# Mutating a minibinder against a MarR-type protein

Target, an HTH marR-type domain-containing protein from Bacillota: MDEFNVNQIGSNLTAVANFYNHRRTELQKKIYSNAFGASNGYIISYLCENEDKNIFQRDIEREFDLSRSTVSTILKELEKEGLIERKSVIIDARLKKVVPTQKAKMINEACSKEIAHFFYDLASNLSDDEFCTFVKVLNTLKKNSERIRNDISRDIY

Starting minibinder, 67 residues: MKKKFSRSQIVKVLIKALVVIALLAQLESSDDDDDDDDDDDGDELRIQLNYNLYQLDKINKELQESS

Backbone model:
């Protein structure tokens, strides 16, 4: 494998990832009426997918690797748009969990359906052999990334 | 097992894996000056990356629980 083939792999990966991210941003802006940053839709999706848990602002900071001020600004905007609420927990009234509203859940469901159609369309001409091969490639890459991460952890001396 | 491991589920995993790889490459190339005072673009990349990593982890846990 020469350097030219390696560059084509990187450019292909970037092209697909950018297309997906761009398309998801377009759907979020369309559905959320372009009222706030596209990234806020990811936080709404996270909250909707974890509604059965007590999610606090600190959990969002940790999950997304964001500063407290950044998350506070995002949550304030989401609350203003009627997409989240802050609710006291029974154990400690000073703690406020972040809960998506019914509006947010309905919008997230609509967005998820559009994204699912996008995935189906993107894969429409892949053969079964191509699917199988791609899955094997991803499994190999995942195993290698886990090995590399473990090697880094052991070599921090 | 056409409903548990459908073509659409596999495609979702494939695309998210590609997105993660591409975002990691973008973050690695831009981390030389990560303390710029107006780098909201860095926050957007971190949000995208971490949401996709969260989703991949969730799918993997679901697959392990089915065994």
């Amino acid at each position: 494998m020469d350097e030219f083939n390696v560059n084509q792999i990187g450019s292909n990966l970037t092209a697909v990832a950018n297309f997906y991210n761009h398309r998801r941003t377009e759907l979020q802006k369309k559905i959320y009426s372009n009222a706030f940053g596209a990234s806020n839709g990811y936080i709404i999706s996270y909250l909707c997918e974890n509604e059965d848990k007590n999610i606090f602002q600190r959990d969002i900071e940790r999950e997304f690797d964001l500063s407290r001020s950044t998350v506070s600004t995002i949550l304030k905007e989401l609350e203003k748009e009627g997409l989240i609420e802050r609710k006291s927990v029974i154990i400690d009234a000073r703690l406020k969990k972040v809960v998506p509203t019914q509006k947010a859940k309905m919008i997230n469901e609509a967005c998820s359906k559009e994204i699912a159609h996008f995935f189906y369309d993107l894969a429409s001409n892949l053969s079964d052999d191509e699917f199988c091969t791609f899955v094997k490639v991803l499994n190999t890459l995942k195993k290698n990334s886990e090995r590399i991460r473990n090697d880094i952890s052991r070599d921090i001396y | 097992m056409k409903k548990k491991f459908s073509r659409s589920q596999i495609v979702k995993v494939l695309i998210k894996a590609l997105v993660v790889i591409a975002l990691l490459a973008q973050l690695e190339s831009s981390d030389d000056d990560d303390d710029d005072d107006d780098d909201d673009d860095g926050d957007e990349l971190r949000i995208q990356l971490n949401y996709n990593l969260y989703q991949l982890d969730k799918i993997n846990k679901e697959l392990q629980e089915s065994s």

The site has two parts. Binder helix 1 lies on a largely hydrophobic surface that includes target L13, Y20, F119, F131 and F134. Helix 2 meets target Y42, Y46, F64 and L66, along with the polar E49, N50, E63 and D65.

Nothing here is measured: all structures and effects on binding are computed. Each mutant is built from, and compared with, the best design so far, called the working design.

## 1. K3→S/S6→I/I15→V

Does binding to the target drop with K3→S/S6→I/I15→V?

Prediction: No, it climbs, and this becomes the working design. Binder positions 3 and 6 have no lasting target contact before or after. Valine at 15 keeps target Y20 and F119 but gives up L122. Binder K4 and F5 now reach target Y120, and S8 reaches F119, while some contacts farther along the helix disappear. Helix 1 may be settling more favorably, though no single mutation can be credited.

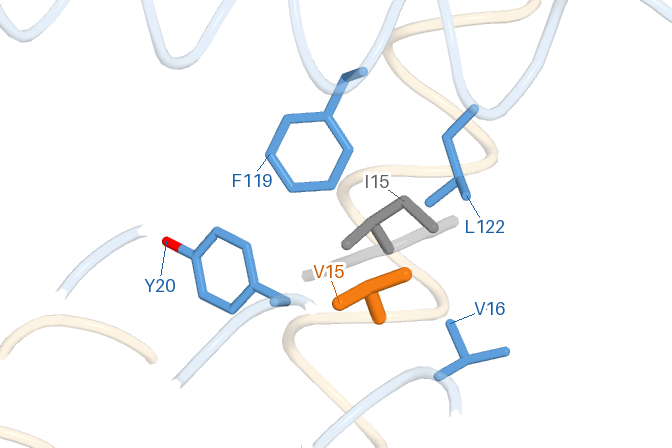
I15→V beside target V16, Y20, F119 and L122, with the old side chain gray, the new one orange and target residues blue. Each close-up shows one of several predicted models, with close polar atoms joined by dashes; only those that persist from model to model count as bonds in the text.

## 2. F5→V/Y54→S

Does F5→V/Y54→S damage binding?

Prediction: It does; binding suffers badly. Valine at 5 only grazes target Y120, where phenylalanine rested. Serine at 54 hydrogen-bonds to target E63 but loses the tyrosine's packing against Y46 and its hydrogen bonds to target E49 and N50. Binder K58 also loses its salt bridge to E49. The small side chains probably cannot cover the surface that the rings did.

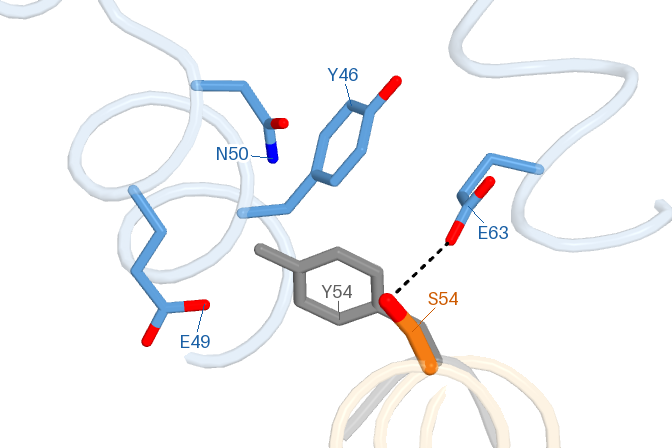
Y54→S beside target Y46, E49, N50 and E63.

## 3. L18→V/A22→Q

Is L18→V/A22→Q harmful or helpful to the complex?

Prediction: Helpful, and both mutations are kept. Valine at 18 holds on to target L13 and adds A17. Alanine at 22 had no regular partner, whereas the longer glutamine hydrogen-bonds to target N18. The gain could come from the packing, the amide pairing or both.

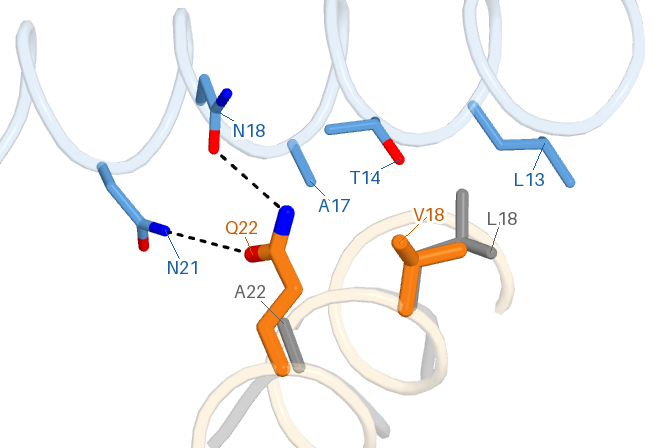
L18→V/A22→Q beside target L13, T14, A17, N18 and N21.

## 4. S8→F/V11→A/R46→K

Is S8→F/V11→A/R46→K a stronger or weaker binder than the working design?

Prediction: Weaker. Binder V11 sat against target L122 and A123, and alanine only brushes that area. Phenylalanine at 8 keeps target F119 but trades Y120 for A116. Lysine at 46 gains a salt bridge to target D65 and contact with L66, so the cost more plausibly lies in helix 1.

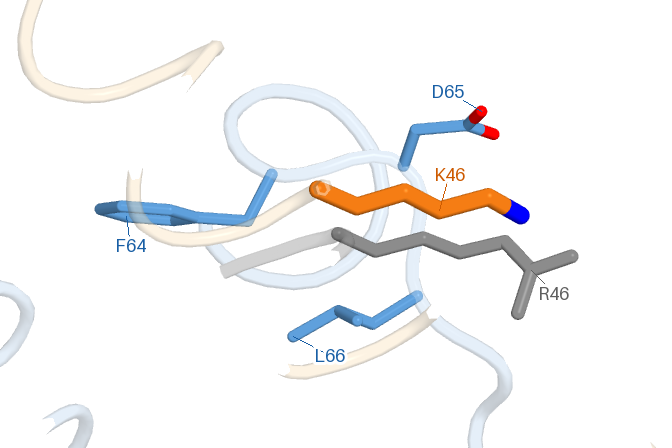
R46→K beside target F64, D65 and L66.

## 5. R7→K/R46→F

Imagine the working design with only R7→K/R46→F changed. How would its affinity compare?

Prediction: Far lower. The mutant cannot be placed reliably on the target, so its contacts are unknown. In the working design, R7 hydrogen-bonds to the backbone of target L126, pairs with D128 and lies against F131, while R46 rests on target D65. Lysine lacks arginine's broad hydrogen-bonding head, and phenylalanine is a poor partner for aspartate; either could matter.

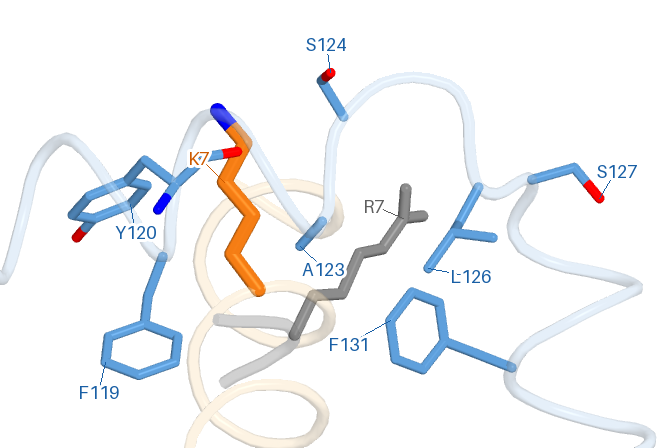
R7→K, overlaid on the earlier design's pose, near target A123, S124, L126, S127 and F131.

## 6. K12→M/N50→Y/Y51→S

Is K12→M/N50→Y/Y51→S a stronger binder than the working design?

Prediction: No, weaker. Binder position 12 still touches target F119. Tyrosine at 50 lies against target F64 and D65 but lacks the asparagine's hydrogen bond to the F64 backbone. Serine at 51 keeps target Y42 while losing S45, Y46 and E49, and binder Y54 also stops hydrogen-bonding to E49. These helix 2 losses are the likely cause.

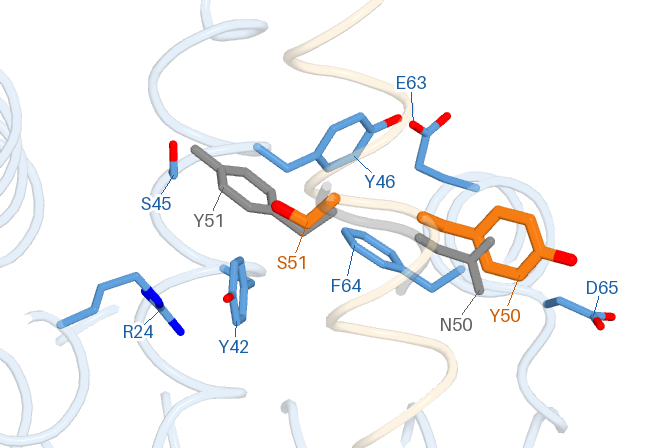
N50→Y/Y51→S beside target Y42, S45, Y46, E63, F64 and D65.

## 7. K12→Q/K16→F/N52→H

Judge the K12→Q/K16→F/N52→H mutant: does binding drop?

Prediction: No, it rises, and all three mutations carry forward. Glutamine at 12 stays on target F119. Phenylalanine at 16 replaces a hydrogen bond to target Y20 with packing against Y20 and F119. Histidine at 52, a previously idle position, hydrogen-bonds to target Y20 and packs against both it and Y42. Binder V19 lets go of target A17, and Y51 of Y46, but bringing rings from both helices onto this aromatic patch seems to outweigh that.

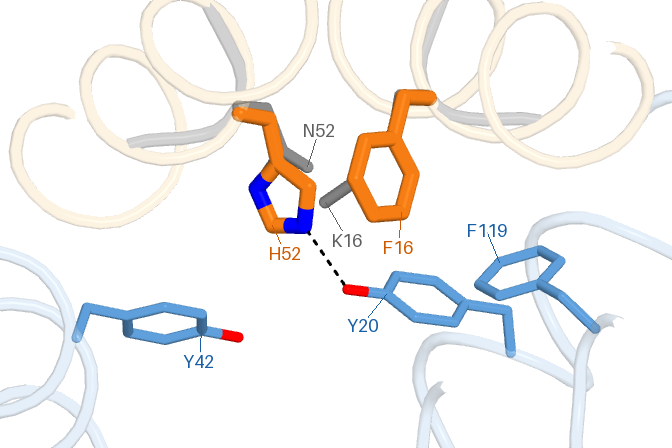
K16→F/N52→H beside target Y20, Y42 and F119.

## 8. F5→M/Q9→L/R46→K

Does F5→M/Q9→L/R46→K impair binding?

Prediction: It doesn't; binding is about the same, and the working design stays as it is. Methionine at 5 only skims target Y120, binder S8 loses target F119, and position 9 remains off the interface. Lysine at 46 keeps the hydrogen bond to the target D65 backbone, adding a salt bridge to D65 and contact with L66. The effects may cancel, or each may be small.

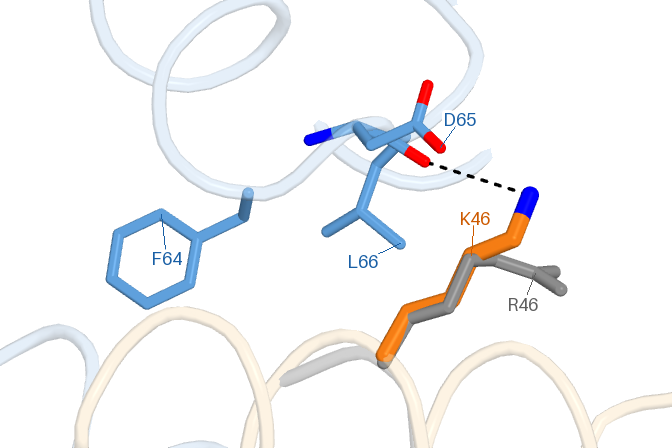
R46→K with target F64, D65 and L66.

## 9. I47→V/Y54→R

Does I47→V/Y54→R help or harm the complex?

Prediction: Neither; it is roughly neutral and is not adopted. Valine at 47 loses target I43 but retains S39, Y42, F64 and L66. Arginine at 54 still lies on target Y46, exchanging a hydrogen bond to target N50 for salt bridges to E49 and E63. A long, positive side chain suits these acids and may offset losses such as the hydrogen bond from binder D43 to target T70.

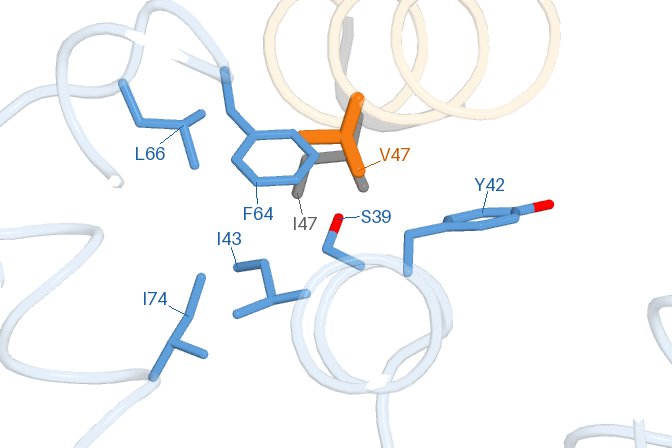
I47→V among target S39, Y42, I43, F64 and L66.

## 10. S8→F/R46→K/Y51→F

Does S8→F/R46→K/Y51→F bind more strongly or more weakly than the working design?

Prediction: More weakly. Phenylalanine at 51 keeps the tyrosine's contacts with target R24, Y42 and S45. Lysine at 46 swaps a backbone hydrogen bond for a salt bridge at target D65. Phenylalanine at 8 adds target A116, while binder F5 loses Y120 and Q22 loses a hydrogen bond to target N21. Bulk at 8 may disturb helix 1, but the contacts give no clear explanation.

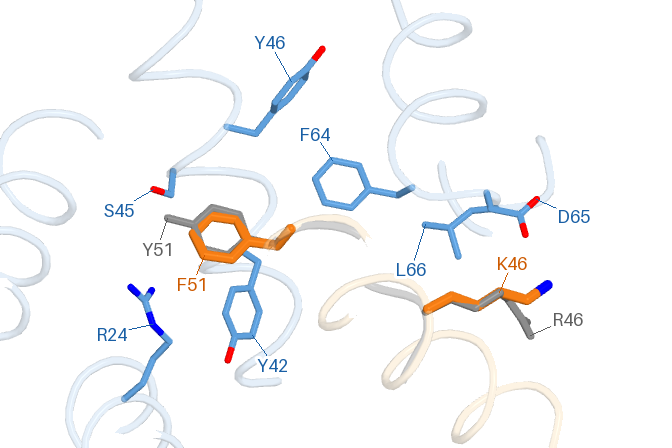
R46→K/Y51→F beside target R24, Y42, S45, F64, D65 and L66.

## 11. I10→L/R46→L/Q55→S

Suppose only I10→L/R46→L/Q55→S is changed. How would affinity compare?

Prediction: Much lower, with no dependable placement on the target. In the working design, I10 packs against target F131 and F134, R46 hydrogen-bonds to the D65 backbone, and Q55 to target E49. A leucine side chain cannot hydrogen-bond, serine may be too short, and altered branching at 10 may fit poorly. These possibilities cannot be separated.

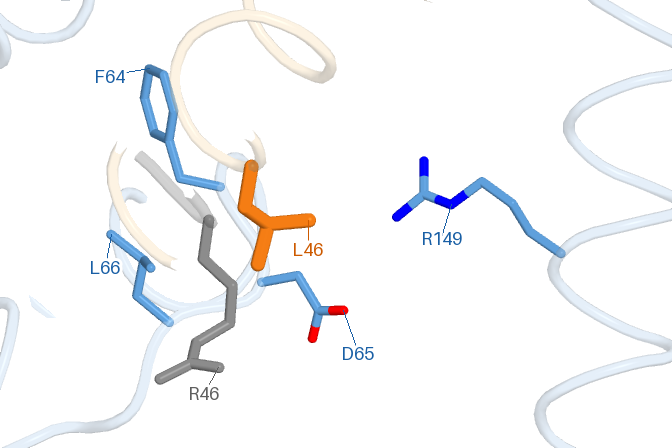
R46→L near target F64, D65, L66 and R149.

## 12. Q12→K/E44→F/H52→Y

Does Q12→K/E44→F/H52→Y bind more strongly than the working design?

Prediction: No, far more weakly. Lysine at 12 loses target F119. Phenylalanine at 44 replaces a hydrogen bond to target S39 with packing against A38, S39 and Y42. Tyrosine at 52 still hydrogen-bonds to target Y20 but no longer packs against it. The binder shifts, and its R7 loses the salt bridge to target D128. The larger rings may be pushing it out of place.

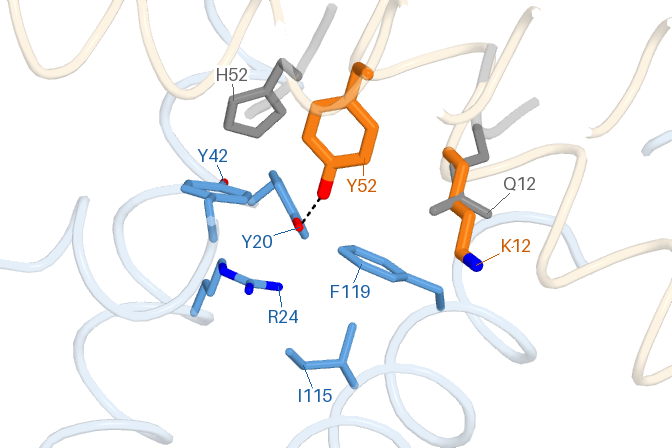
Q12→K/H52→Y beside target Y20, R24, Y42, I115 and F119.

## 13. V11→A/Q12→N/Y54→M

Consider V11→A/Q12→N/Y54→M: does binding drop?

Prediction: Yes, sharply. Alanine at 11 touches target F119 instead of L122 and A123, and asparagine at 12 has no stable partner. Methionine at 54 packs against target Y46, E63 and F64 without the hydrogen bond to target N50. The binder moves, and its K4 and F5 leave target Y120. Lost bulk at 11 and lost polarity at 54 would both fit earlier mutants, though neither is tested alone.

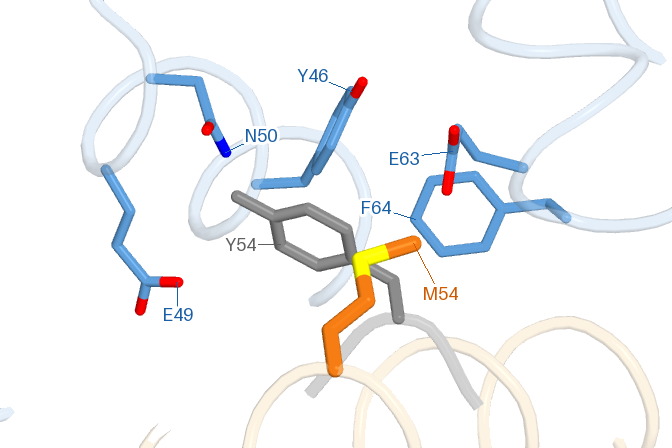
Y54→M beside target Y46, E49, N50, E63 and F64.

## 14. I10→V/E44→D/Q55→L

Is binding damaged by I10→V/E44→D/Q55→L?

Prediction: It is, severely, and no trustworthy bound arrangement emerges. Valine at 10 offers less bulk for target F131 and F134, aspartate at 44 has less reach toward target S39, and leucine at 55 cannot hydrogen-bond to target E49. Any of these might contribute.

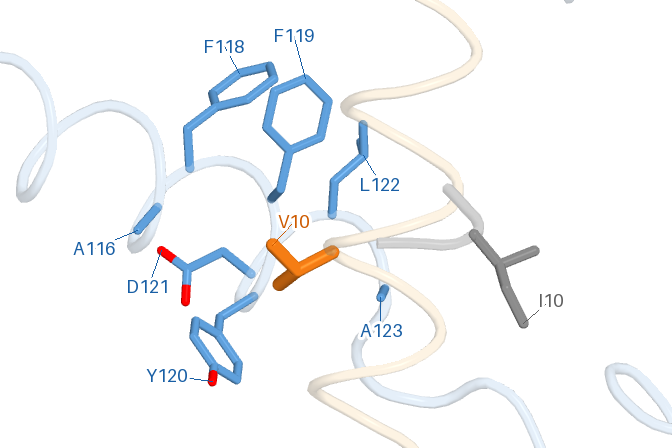
I10→V, overlaid on the earlier design's pose, with target F118, F119, Y120, L122 and A123.

## 15. Q12→K/V15→I

Is Q12→K/V15→I harmful or helpful to the complex?

Prediction: Neither; it is about neutral, and the working design stands. Both mutations restore starting residues. Lysine at 12 keeps target F119, and isoleucine at 15 adds target V16 to Y20 and F119. This suggests that the gains in mutants 1 and 7 owe more to their other mutations, and that the loss in mutant 12 owes more to positions 44 or 52.

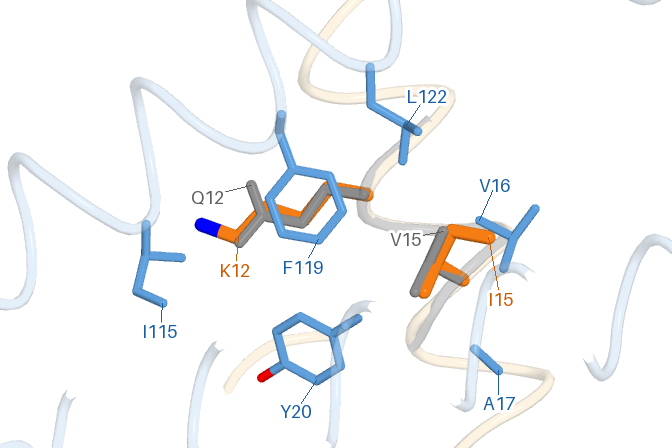
Q12→K/V15→I beside target V16, Y20, I115, F119 and L122.

## 16. S8→L/F16→Y/H52→N

Is S8→L/F16→Y/H52→N a stronger or weaker binder than the working design?

Prediction: Weaker. Tyrosine at 16 preserves packing against target Y20 and F119, but asparagine at 52 hardly reaches Y20, losing the hydrogen bond and the Y42 contact. With leucine at 8, binder positions 4, 5 and 8 all leave target Y120. Either set of losses could explain the decline.

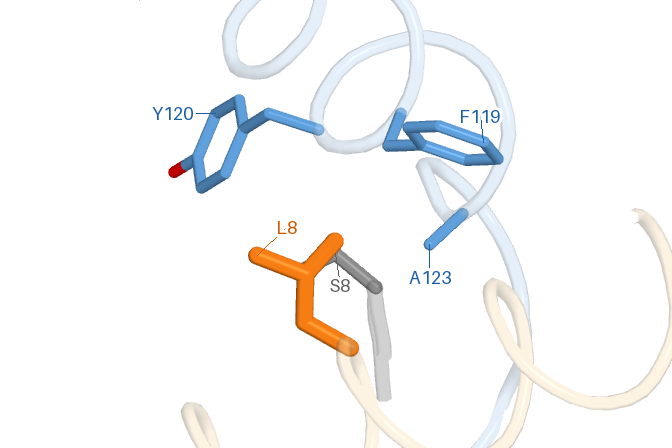
S8→L beside target F119, Y120 and A123.

## What does this target want from a binder?

The best design is mutant 7, which carries K3→S/S6→I/K12→Q/I15→V/K16→F/L18→V/A22→Q/N52→H. It is predicted to bind far better than the start, through a confidently modelled interface.

Final sequence: MKSKFIRSQIVQVLVFAVVVIQLLAQLESSDDDDDDDDDDDGDELRIQLNYHLYQLDKINKELQESS

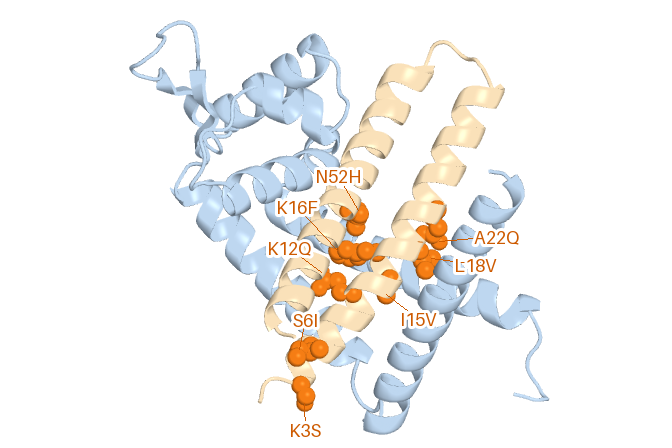
The final complex, with the target pale blue, the binder pale orange and side chains that differ from the start as orange spheres.

On helix 1, the predictions favor branched hydrophobic side chains: I10 against target F131 and F134, V11 against L122 and A123, valine or isoleucine at 15 against Y20 and F119, and V18 against L13 and A17. Polar anchors flank them, with binder R7 at target L126 and D128, and Q22 at target N18 and N21. Rings from both helices, F16 and H52, converge on target Y20.

On helix 2, they favor a branched hydrophobe at 47 against target Y42, F64 and L66, and a ring at 51 against Y42. Around these sit hydrogen-bonding residues: binder E44 to target S39, binder N50 to the target F64 backbone, and Q55 to target E49. Arginine or lysine appears acceptable at 46, beside target D65, as does tyrosine or arginine at 54, over target Y46.

Because the mutations come in groups, the cautions are inferences. The predictions favor avoiding bulk at 8 and 44, alanine at 11, serine at 51, hydrophobic residues at 46, short or nonpolar ones at 54, and replacing I10 and Q55 together.